# Designing a minibinder against an actinomycete thioesterase

A binder at this site faces a mixed chemical problem. A target strand offers backbone hydrogen bonds, but its side chains include charged and greasy groups, and a helix with hydrophobic residues lies alongside. The target is a thioesterase from Actinomycetes, and the binder is a 65-residue miniprotein. All structures and outcomes here are computational predictions, and none comes from an assay.

Target sequence: MTTIPAYEQVASLPTVHEHVVGPEHLDENRHMNIAHYFTFGGSAIWARHQRDLAMADTYITERGLTTFTAEQHLRYLGESVEGDRLGVSVVVVDRADKVLHVAALITNHTRRELSCVMEAVTVHVDFGTRRPVPFPDDVAAVLDAAIAGDRPAWELPLSGGLGVRR

Starting binder: MKVVITAYLGTTVTEIFRDPETGAEVEATVVYDEDGEVELTIKQLKGTVPVDIDLEAFLKKHRRR

Structure prediction before any mutation:
């Protein structure tokens, strides 16, 4: 379950964002500041919501609905240095009526390794009341399609501590 | 004002961050394993509004050697 997949497995996932590590990303040890993995993962997850999951910026203003992040888990597996090419892939792992589990996998293509796995569990809420509410049927259908379409043939390197409970 | 609670359980450190303007709280736990891998968990304890965390400072503060 927590076995790290081979580079060839993770590199086969669709890429949401690409980054080249620049001097502006480096810490005093000339490695990418570890906090950038959090930012890169979160940005890619957000982009999937916008582009593919029917929860774009207008979801709040037009439908009065949003999500909040209840829990996140990041596993930092490898360091990146200036010039490294990173790709961020996102897998919609699972959902329940009011909850979504998403993973971002950050692959270092220069070093040919998985560098970070970020998981998020989010709760779907009414924006005004801040109470959990079910996904609307149209959004739920989009999420179910993404779950099925995103699933790779190999096991995702998930923590086992986060997820959707049924 | 932020309130920091630090606990050391071998390689595990937990801190609670509070946003005084919103009343939101998150719990950040960092685990350093013997292979040099780092795991970070952030769990919303109170409220549904994000808490601004200086994640670099938190991770560096508790980094193993």
């Amino acid at each position: 379950m927590t076995t790290i997949p081979a580079y060839e497995q993770v590199a086969s996932l669709p890429t949401v964002h690409e980054h080249v590590v620049g001097p502006e990303h480096l810490d005093e040890n000339r490695h990418m500041n570890i906090a950038h993995y959090f930012t890169f993962g979160g940005s890619a997850i957000w982009a999937r919501h916008q582009r593919d999951l029917a929860m774009a910026d207008t979801y709040i203003t037009e439908r009065g609905l949003t999500t909040f992040t209840a829990e996140q888990h990041l596993r930092y597996l490898g360091e990146s240095v200036e010039g490294d090419r990173l790709g961020v892939s996102v897998v919609v792992v699972d959902r329940a009526d009011k909850v979504l589990h998403v993973a971002a996998l950050i692959t270092n293509h220069t070093r040919r390794e998985l560098s970070c796995v970020m998981e998020a569990v989010t709760v779907h809420v009414d924006f005004g009341t801040r109470r959990p509410v079910p996904f609307p049927d149209d959004v739920a259908a989009v999420l179910d399609a993404a779950i099925a379409g995103d699933r790779p043939a190999w096991e995702l390197p998930l923590s086992g501590g986060l997820g959707v409970r049924r | 004002m932020k309130v920091v609670i630090t606990a050391y359980l071998g390689t595990t450190v937990t801190e609670i961050f509070r946003d005084p303007e919103t009343g939101a709280e998150v719990e950040a736990t960092v685990v350093y394993d013997e292979d040099g891998e780092v795991e970070l968990t952030i769990k919303q304890l109170k409220g549904t509004v994000p808490v601004d965390i200086d994640l670099e400072a938190f991770l560096k503060k508790h980094r193993r050697r």

In the starting model, the binder's fourth strand pairs with the target strand from Ala70 to Tyr76, while its fifth strand lies against the target's Ile34 and Phe38. Each candidate is compared with the parent sequence, meaning the best design so far. Edits always refer to binder residues.

## The pairing strand and its flanks

Q: Binder Thr48, in the loop after the pairing strand, rests on the target's Phe68 and hydrogen-bonds to its Arg130. What does Thr48Leu do?

A: It underperforms in silico, and the model cannot place the binder with confidence. Leucine could suit an aromatic neighbor, but it has no hydroxyl, so a lost polar link is a plausible cause.

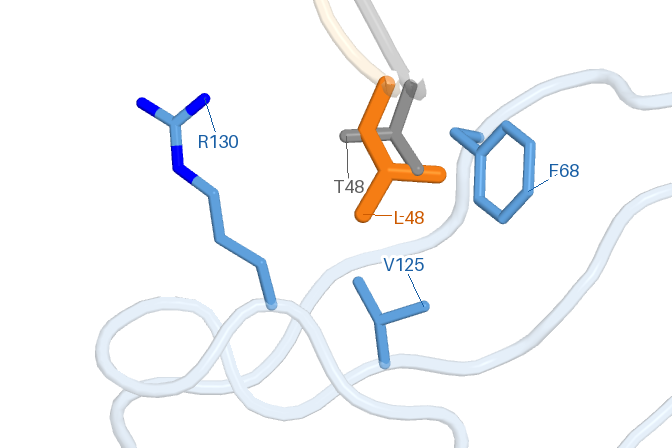
Thr48Leu near target Phe68, Val125 and Arg130, with the old side chain gray, the new one orange and target residues blue. In every panel, a dashed line is a polar contact in that particular model; the text follows the consensus of the predictions, so the two can differ.

Q: Binder Glu39 hydrogen-bonds to target His73 and lies against Arg75, Lys43 leans on target Glu71, and Glu56 hydrogen-bonds to target Asn33. How does Glu39Gln/Lys43Glu/Glu56Asp fare?

A: This candidate underperforms by a wide margin, with no reliable pose. It removes a charge, reverses another and shortens a hydrogen-bonding side chain, and this comparison cannot separate those effects.

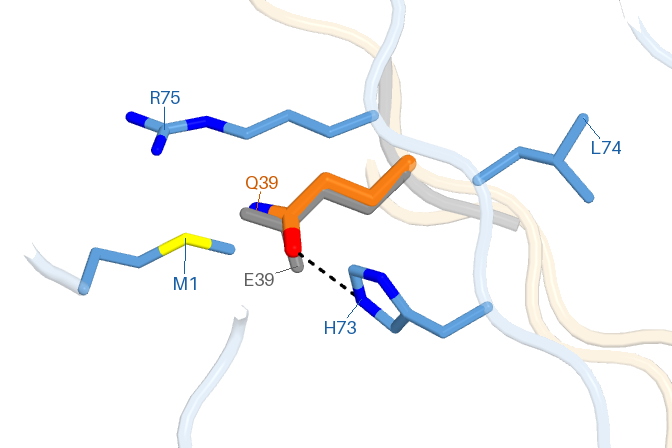
Glu39Gln with target Met1, His73, Leu74 and Arg75.

Q: Lys61, in the binder's tail, has no lasting contact with the target. Does Lys61Arg matter?

A: It performs about level with the parent sequence and is not kept. Arg61 makes no lasting contact either. Binder Leu59 gains packing on target Ala35 and binder Arg63 a salt bridge to target Asp27, while Glu56 loses its hydrogen bond to target Asn33, with no evident net benefit.

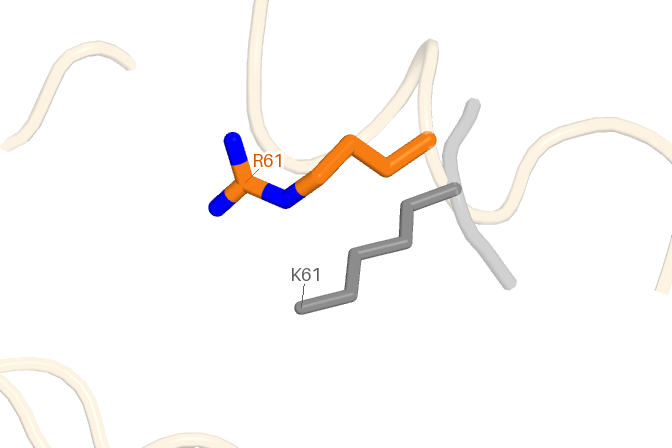
Lys61Arg, with no target residue close enough to be drawn.

Q: Binder Leu40, in the pairing strand, meets target Leu74 through both backbone hydrogen bonding and side-chain packing. What follows from Leu40Val?

A: The candidate underperforms, and its placement becomes uncertain. Valine generally suits strands, but it is shorter and probably cannot fill the space that leucine occupies.

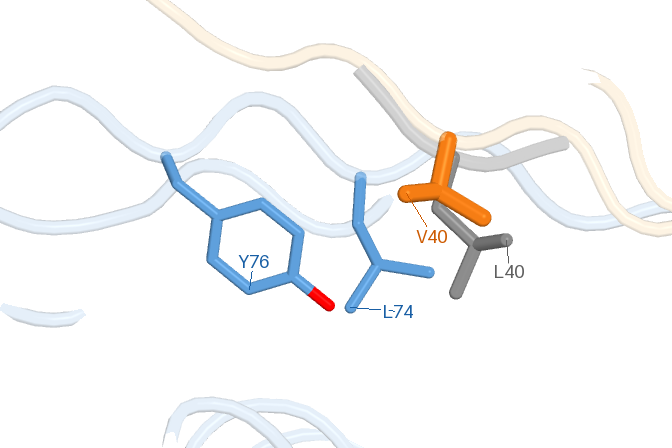
Leu40Val with target Leu74 and Tyr76.

Q: What about Leu40Lys, at the same contact with target Leu74?

A: It underperforms heavily, and no dependable pose emerges. Lysine has the length, but it would bring a charge among hydrophobic side chains, where losing its surrounding water is likely to be costly.

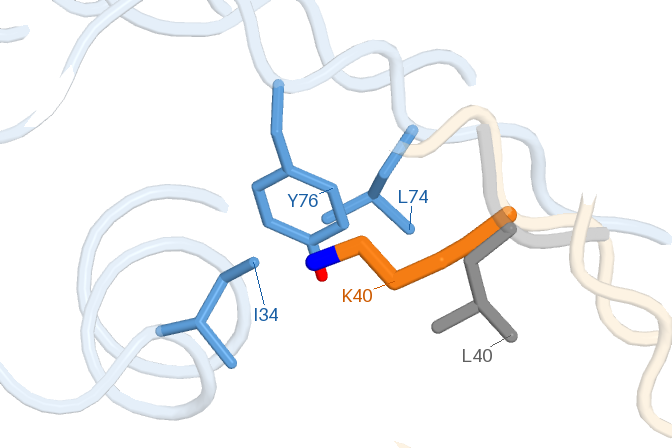
Leu40Lys, laid onto the earlier design's pose, with target Ile34, Leu74 and Tyr76.

Q: Binder Lys43 lies against target Glu71. What happens with Lys43Glu alone?

A: The candidate falls far behind in silico, without a trustworthy pose. Repulsion between neighboring glutamates is the likely reason. This edit could by itself account for the earlier triple's result, though that does not show its companions to be harmless.

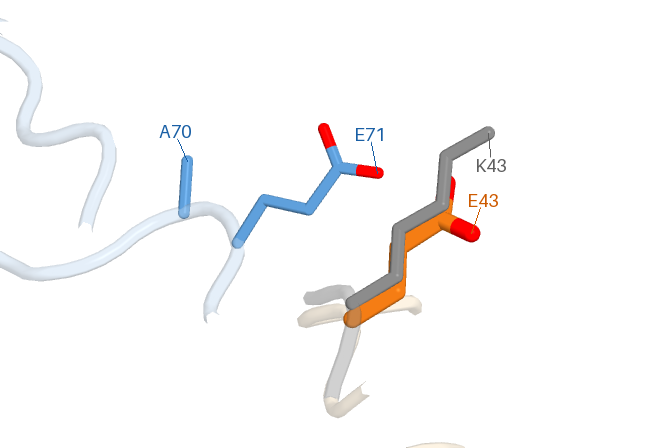
Lys43Glu with target Ala70 and Glu71.

Q: At the start of the pairing strand, binder Glu37 forms a salt bridge with target Arg75 and touches Leu77. How does Glu37Lys compare?

A: It outperforms in silico and becomes the parent sequence. Lys37 only grazes target Tyr76 and Leu77, while binder Leu59 picks up packing on target Ala35. The local contacts do not explain the gain, but they show that a modelled salt bridge can be dispensable.

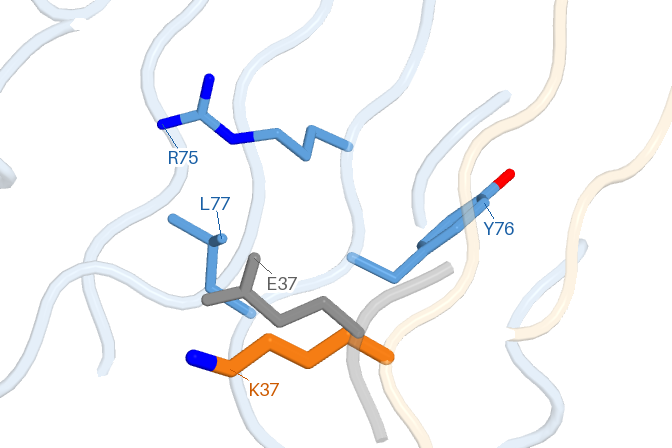
Glu37Lys with target Arg75, Tyr76 and Leu77.

Q: With Lys37 in place, what does Leu40Trp do to the binder position that sits against target Leu74?

A: It underperforms severely, leaving the binder's position unresolved. Tryptophan is hydrophobic, but its rigid double ring is probably too bulky to fit while the backbones stay paired.

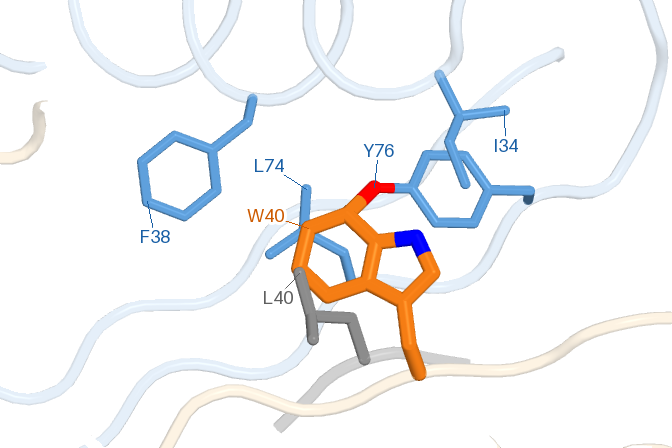
Leu40Trp with target Ile34, Phe38, Leu74 and Tyr76.

Q: Binder Glu39 engages target His73 and Arg75, Thr41 touches target Glu71, and Arg64 in the tail has no stable partner. What comes of Glu39Thr/Thr41Gln/Arg64Lys?

A: The combination underperforms. Thr39 still touches His73 but loses the hydrogen bond and the Arg75 contact, Gln41 gains a hydrogen bond to Glu71, and Lys64 stays free. The new bond does not rescue the candidate, and no single edit can be blamed.

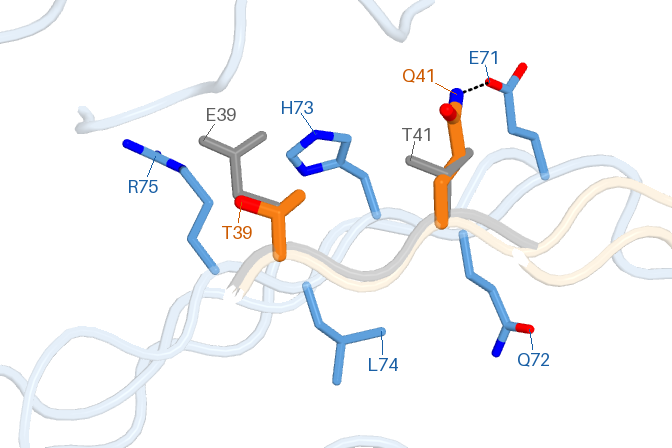
Glu39Thr/Thr41Gln with target Glu71, Gln72, His73, Leu74 and Arg75.

Q: Binder Leu40 still packs against target Leu74. How does Leu40Val fare in the parent sequence that carries Lys37?

A: It underperforms here too, although this time there is a pose to inspect. Val40 keeps the backbone pairing with Leu74 but packs against target Tyr76 instead, and binder Gln44 loses contact with target Phe68. Together, the variants suggest that position 40 needs leucine's size and shape as well as its hydrophobicity.

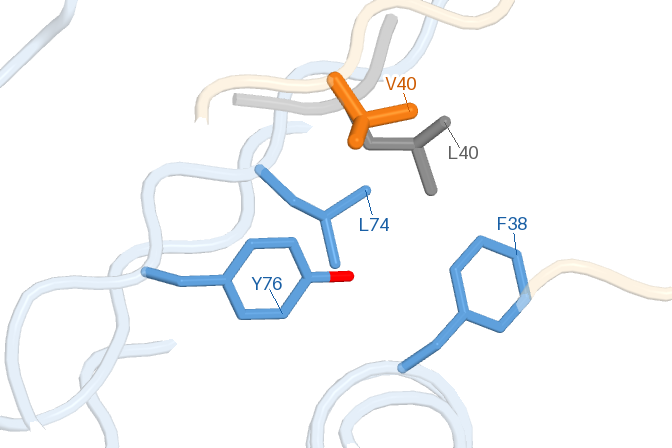
Leu40Val with target Phe38, Leu74 and Tyr76.

Q: Binder Glu39 contacts target His73 and Arg75, Ile42 packs on target Phe38 and pairs with the Gln72 backbone, and Glu56 hydrogen-bonds to target Asn33. What is the effect of Glu39Arg/Ile42Val/Glu56Arg?

A: It underperforms by a long way, and the model settles on no convincing arrangement. Arg39 could repel target Arg75, Val42 offers less surface to Phe38, and Arg56 may disturb the link to Asn33. Any of these could contribute.

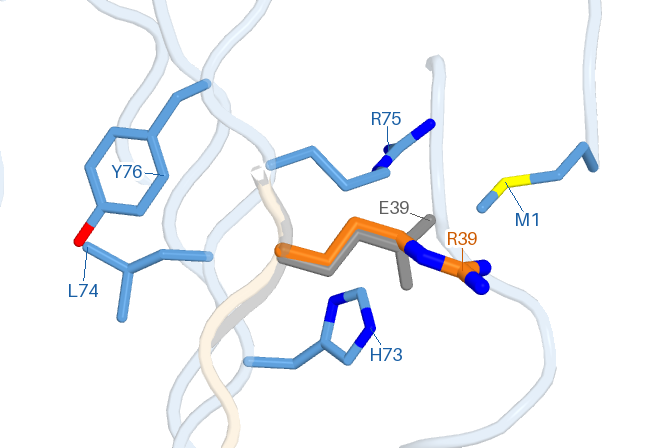
Glu39Arg with target Met1, His73, Leu74, Arg75 and Tyr76.

## The tail, the fifth strand and the Glu71 contact

Q: Binder Arg64 has no consistent target partner. What does Arg64Phe bring?

A: The result is essentially a tie, so Arg64 stays. Phe64 merely brushes target Glu28, an unpromising partner for a nonpolar ring. Binder Leu40 gains contact with target Tyr76, while Val38 loses target Ile34 and Glu39 loses its hydrogen bond to target His73.

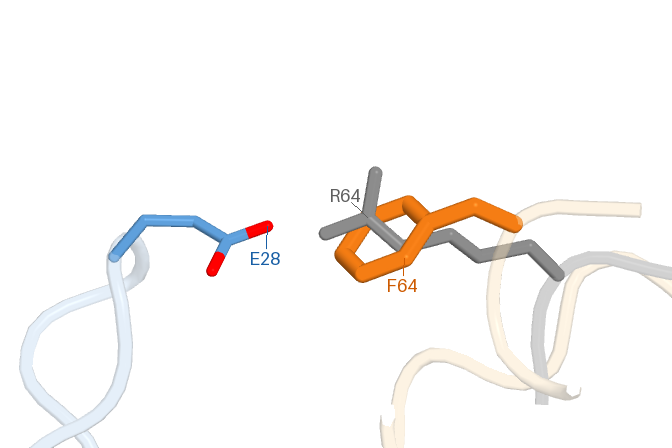
Arg64Phe with target Glu28.

Q: In the current parent sequence, binder Arg63 forms a salt bridge with target Asp27. How does Arg63Tyr do?

A: It underperforms in silico. Tyr63 finds no lasting contact, so the candidate probably pays for giving up a charge pair with nothing in return.

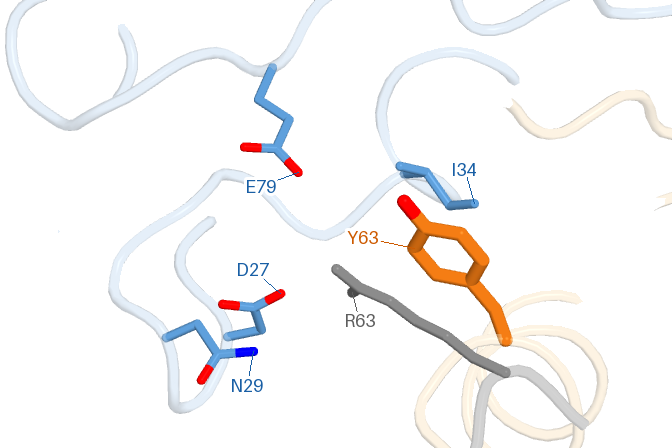
Arg63Tyr with target Asp27, Asn29, Ile34 and Glu79.

Q: Binder Lys43 rests on target Glu71. What does Lys43Arg change?

A: This candidate underperforms, though less than the glutamate version did. Arg43 still lies against Glu71, so the contacts offer no clear explanation. Positive charge alone seems insufficient, and lysine's slimmer end may fit better.

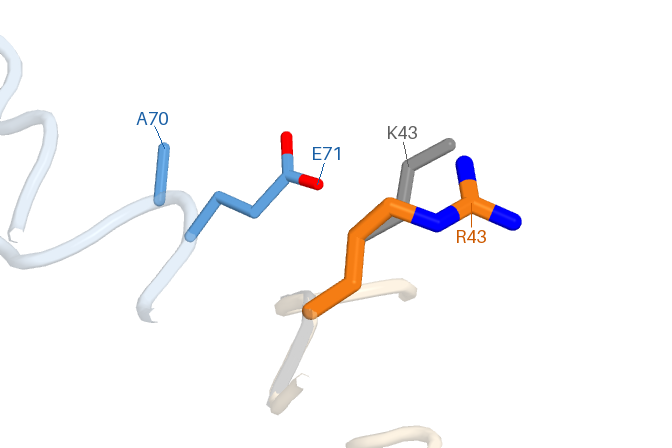
Lys43Arg with target Ala70 and Glu71.

Q: Binder Asp33 in the third strand, Phe58 in the fifth and Lys61 in the tail all lack stable target contacts. What results from Asp33Asn/Phe58Tyr/Lys61Arg?

A: The trio outperforms the parent sequence, and all three edits are carried forward. Binder Asn33 and Tyr58 stay clear of the target, and Arg61 just skims target Asn29. Elsewhere, binder Val49 gains packing on target Arg130, Pro50 on Phe68 and Ala57 on Ile34. Binder Val38, Thr48 and Glu56 lose packing on target Ile34, Phe68 and Asn33, respectively.

The benefit may be indirect, through a shift in how the binder sits. Lys61Arg alone was neutral in an earlier parent, and the credit here cannot be assigned to one edit.

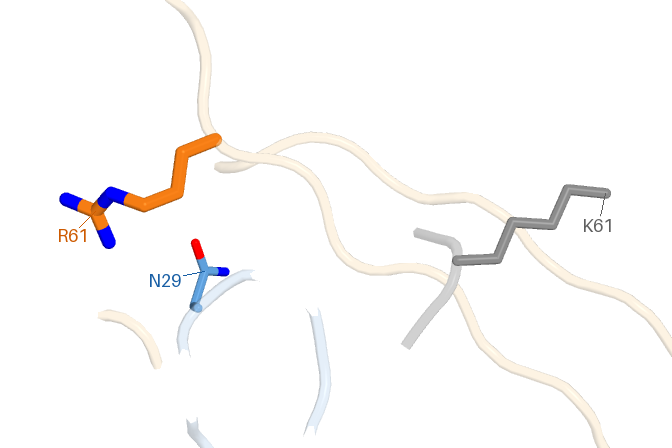
Lys61Arg with target Asn29, the old binder laid onto the new pose.

Q: Binder Ala57, in the fifth strand, touches target Ile34 and hydrogen-bonds through its backbone to target Asn33. Where does Ala57Ile lead?

A: It outperforms in silico and takes over as the parent sequence. Ile57 keeps both interactions, probably covering more of Ile34 with a branched side chain that also suits a strand. Binder Val38, Glu39 and Thr48 regain packing on target Ile34, Arg75 and Phe68, respectively, while Gln44 loses packing on target Ala70 and Pro50 on Phe68.

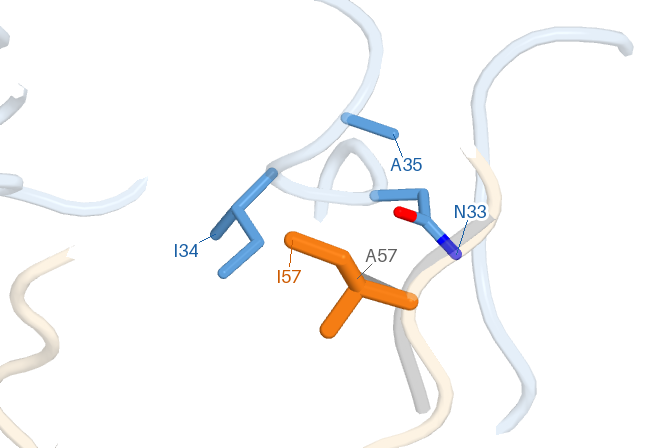
Ala57Ile with target Asn33, Ile34 and Ala35.

## Around the target's Arg75

Q: Binder Glu39 hydrogen-bonds to target His73 and lies against Arg75. What does Glu39Ala do?

A: It roughly matches the parent sequence, which keeps Glu39. Ala39 has only glancing contact with target His73, Leu74 and Tyr76. The glutamate's interactions apparently add little overall, perhaps because water satisfies these polar groups about as well.

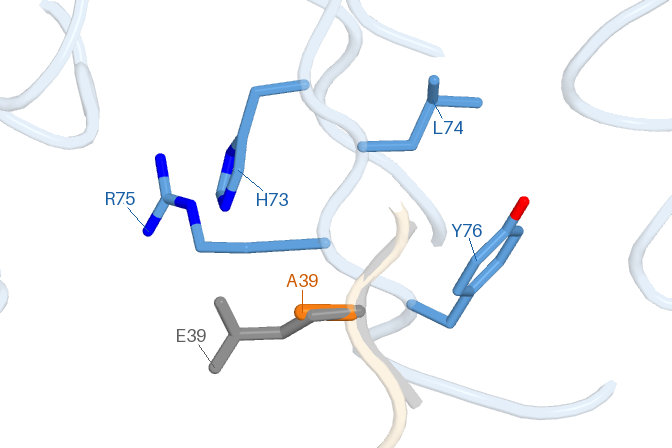
Glu39Ala with target His73, Leu74, Arg75 and Tyr76.

Q: And Glu39Lys, at that same spot beside target His73 and Arg75?

A: It underperforms. Lys39 makes only faint contact along the target strand from His73 to Tyr76. Since alanine is tolerated, a positive charge near Arg75 is a likelier cause than the missing hydrogen bond. That would also fit the earlier candidate containing Arg39.

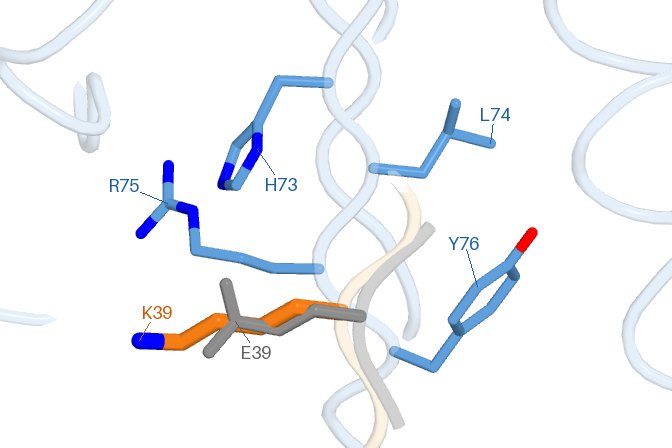
Glu39Lys with target His73, Leu74, Arg75 and Tyr76.

Q: Binder Lys37 lightly touches target Tyr76 and Leu77. How does Lys37Asp compare?

A: The two perform about equally, and Lys37 is retained. Asp37 has no persistent target contact, and binder Glu39 loses its packing on target Arg75. Because opposite charges do similarly here, the earlier gain may owe more to removing glutamate than to adding a positive charge.

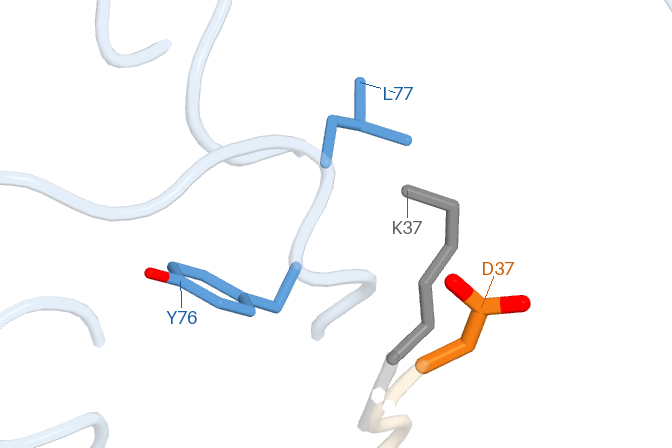
Lys37Asp with target Tyr76 and Leu77.

## The whole interface

The best design carries Asp33Asn/Glu37Lys/Ala57Ile/Phe58Tyr/Lys61Arg. It far outperforms the starting binder in silico, and its interface is predicted with confidence.

Final binder: MKVVITAYLGTTVTEIFRDPETGAEVEATVVYNEDGKVELTIKQLKGTVPVDIDLEIYLKRHRRR

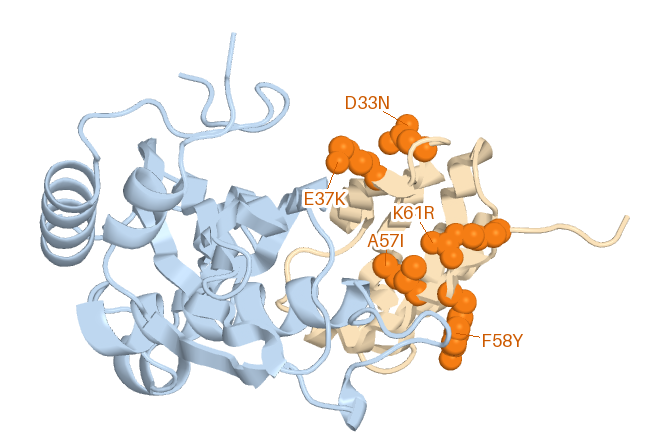
The final complex, with the target pale blue, the binder pale orange and side chains that differ from the start as orange spheres.

The predictions favor a binder strand whose Val38, Leu40, Ile42 and Gln44 pair with the target backbone at Tyr76, Leu74, Gln72 and Ala70. Beside it, they favor medium-sized aliphatic side chains: binder Val38, Ile57 and Leu59 cover target Ile34, while Ile42, Ile53 and Leu55 cover target Phe38. Position 40 does best with leucine, and position 57 prefers isoleucine to alanine.

Among polar residues, the predictions favor Lys43 beside target Glu71, Thr48 beside target Phe68 and Arg130, and arginine over tyrosine at binder position 63. Position 39 accepts glutamate or alanine, and position 37 lysine or aspartate. The choices to avoid for predicted binding are a smaller, bulkier or charged residue at 40, glutamate or arginine at 43, leucine at 48, a positive charge at 39 and glutamate at 37.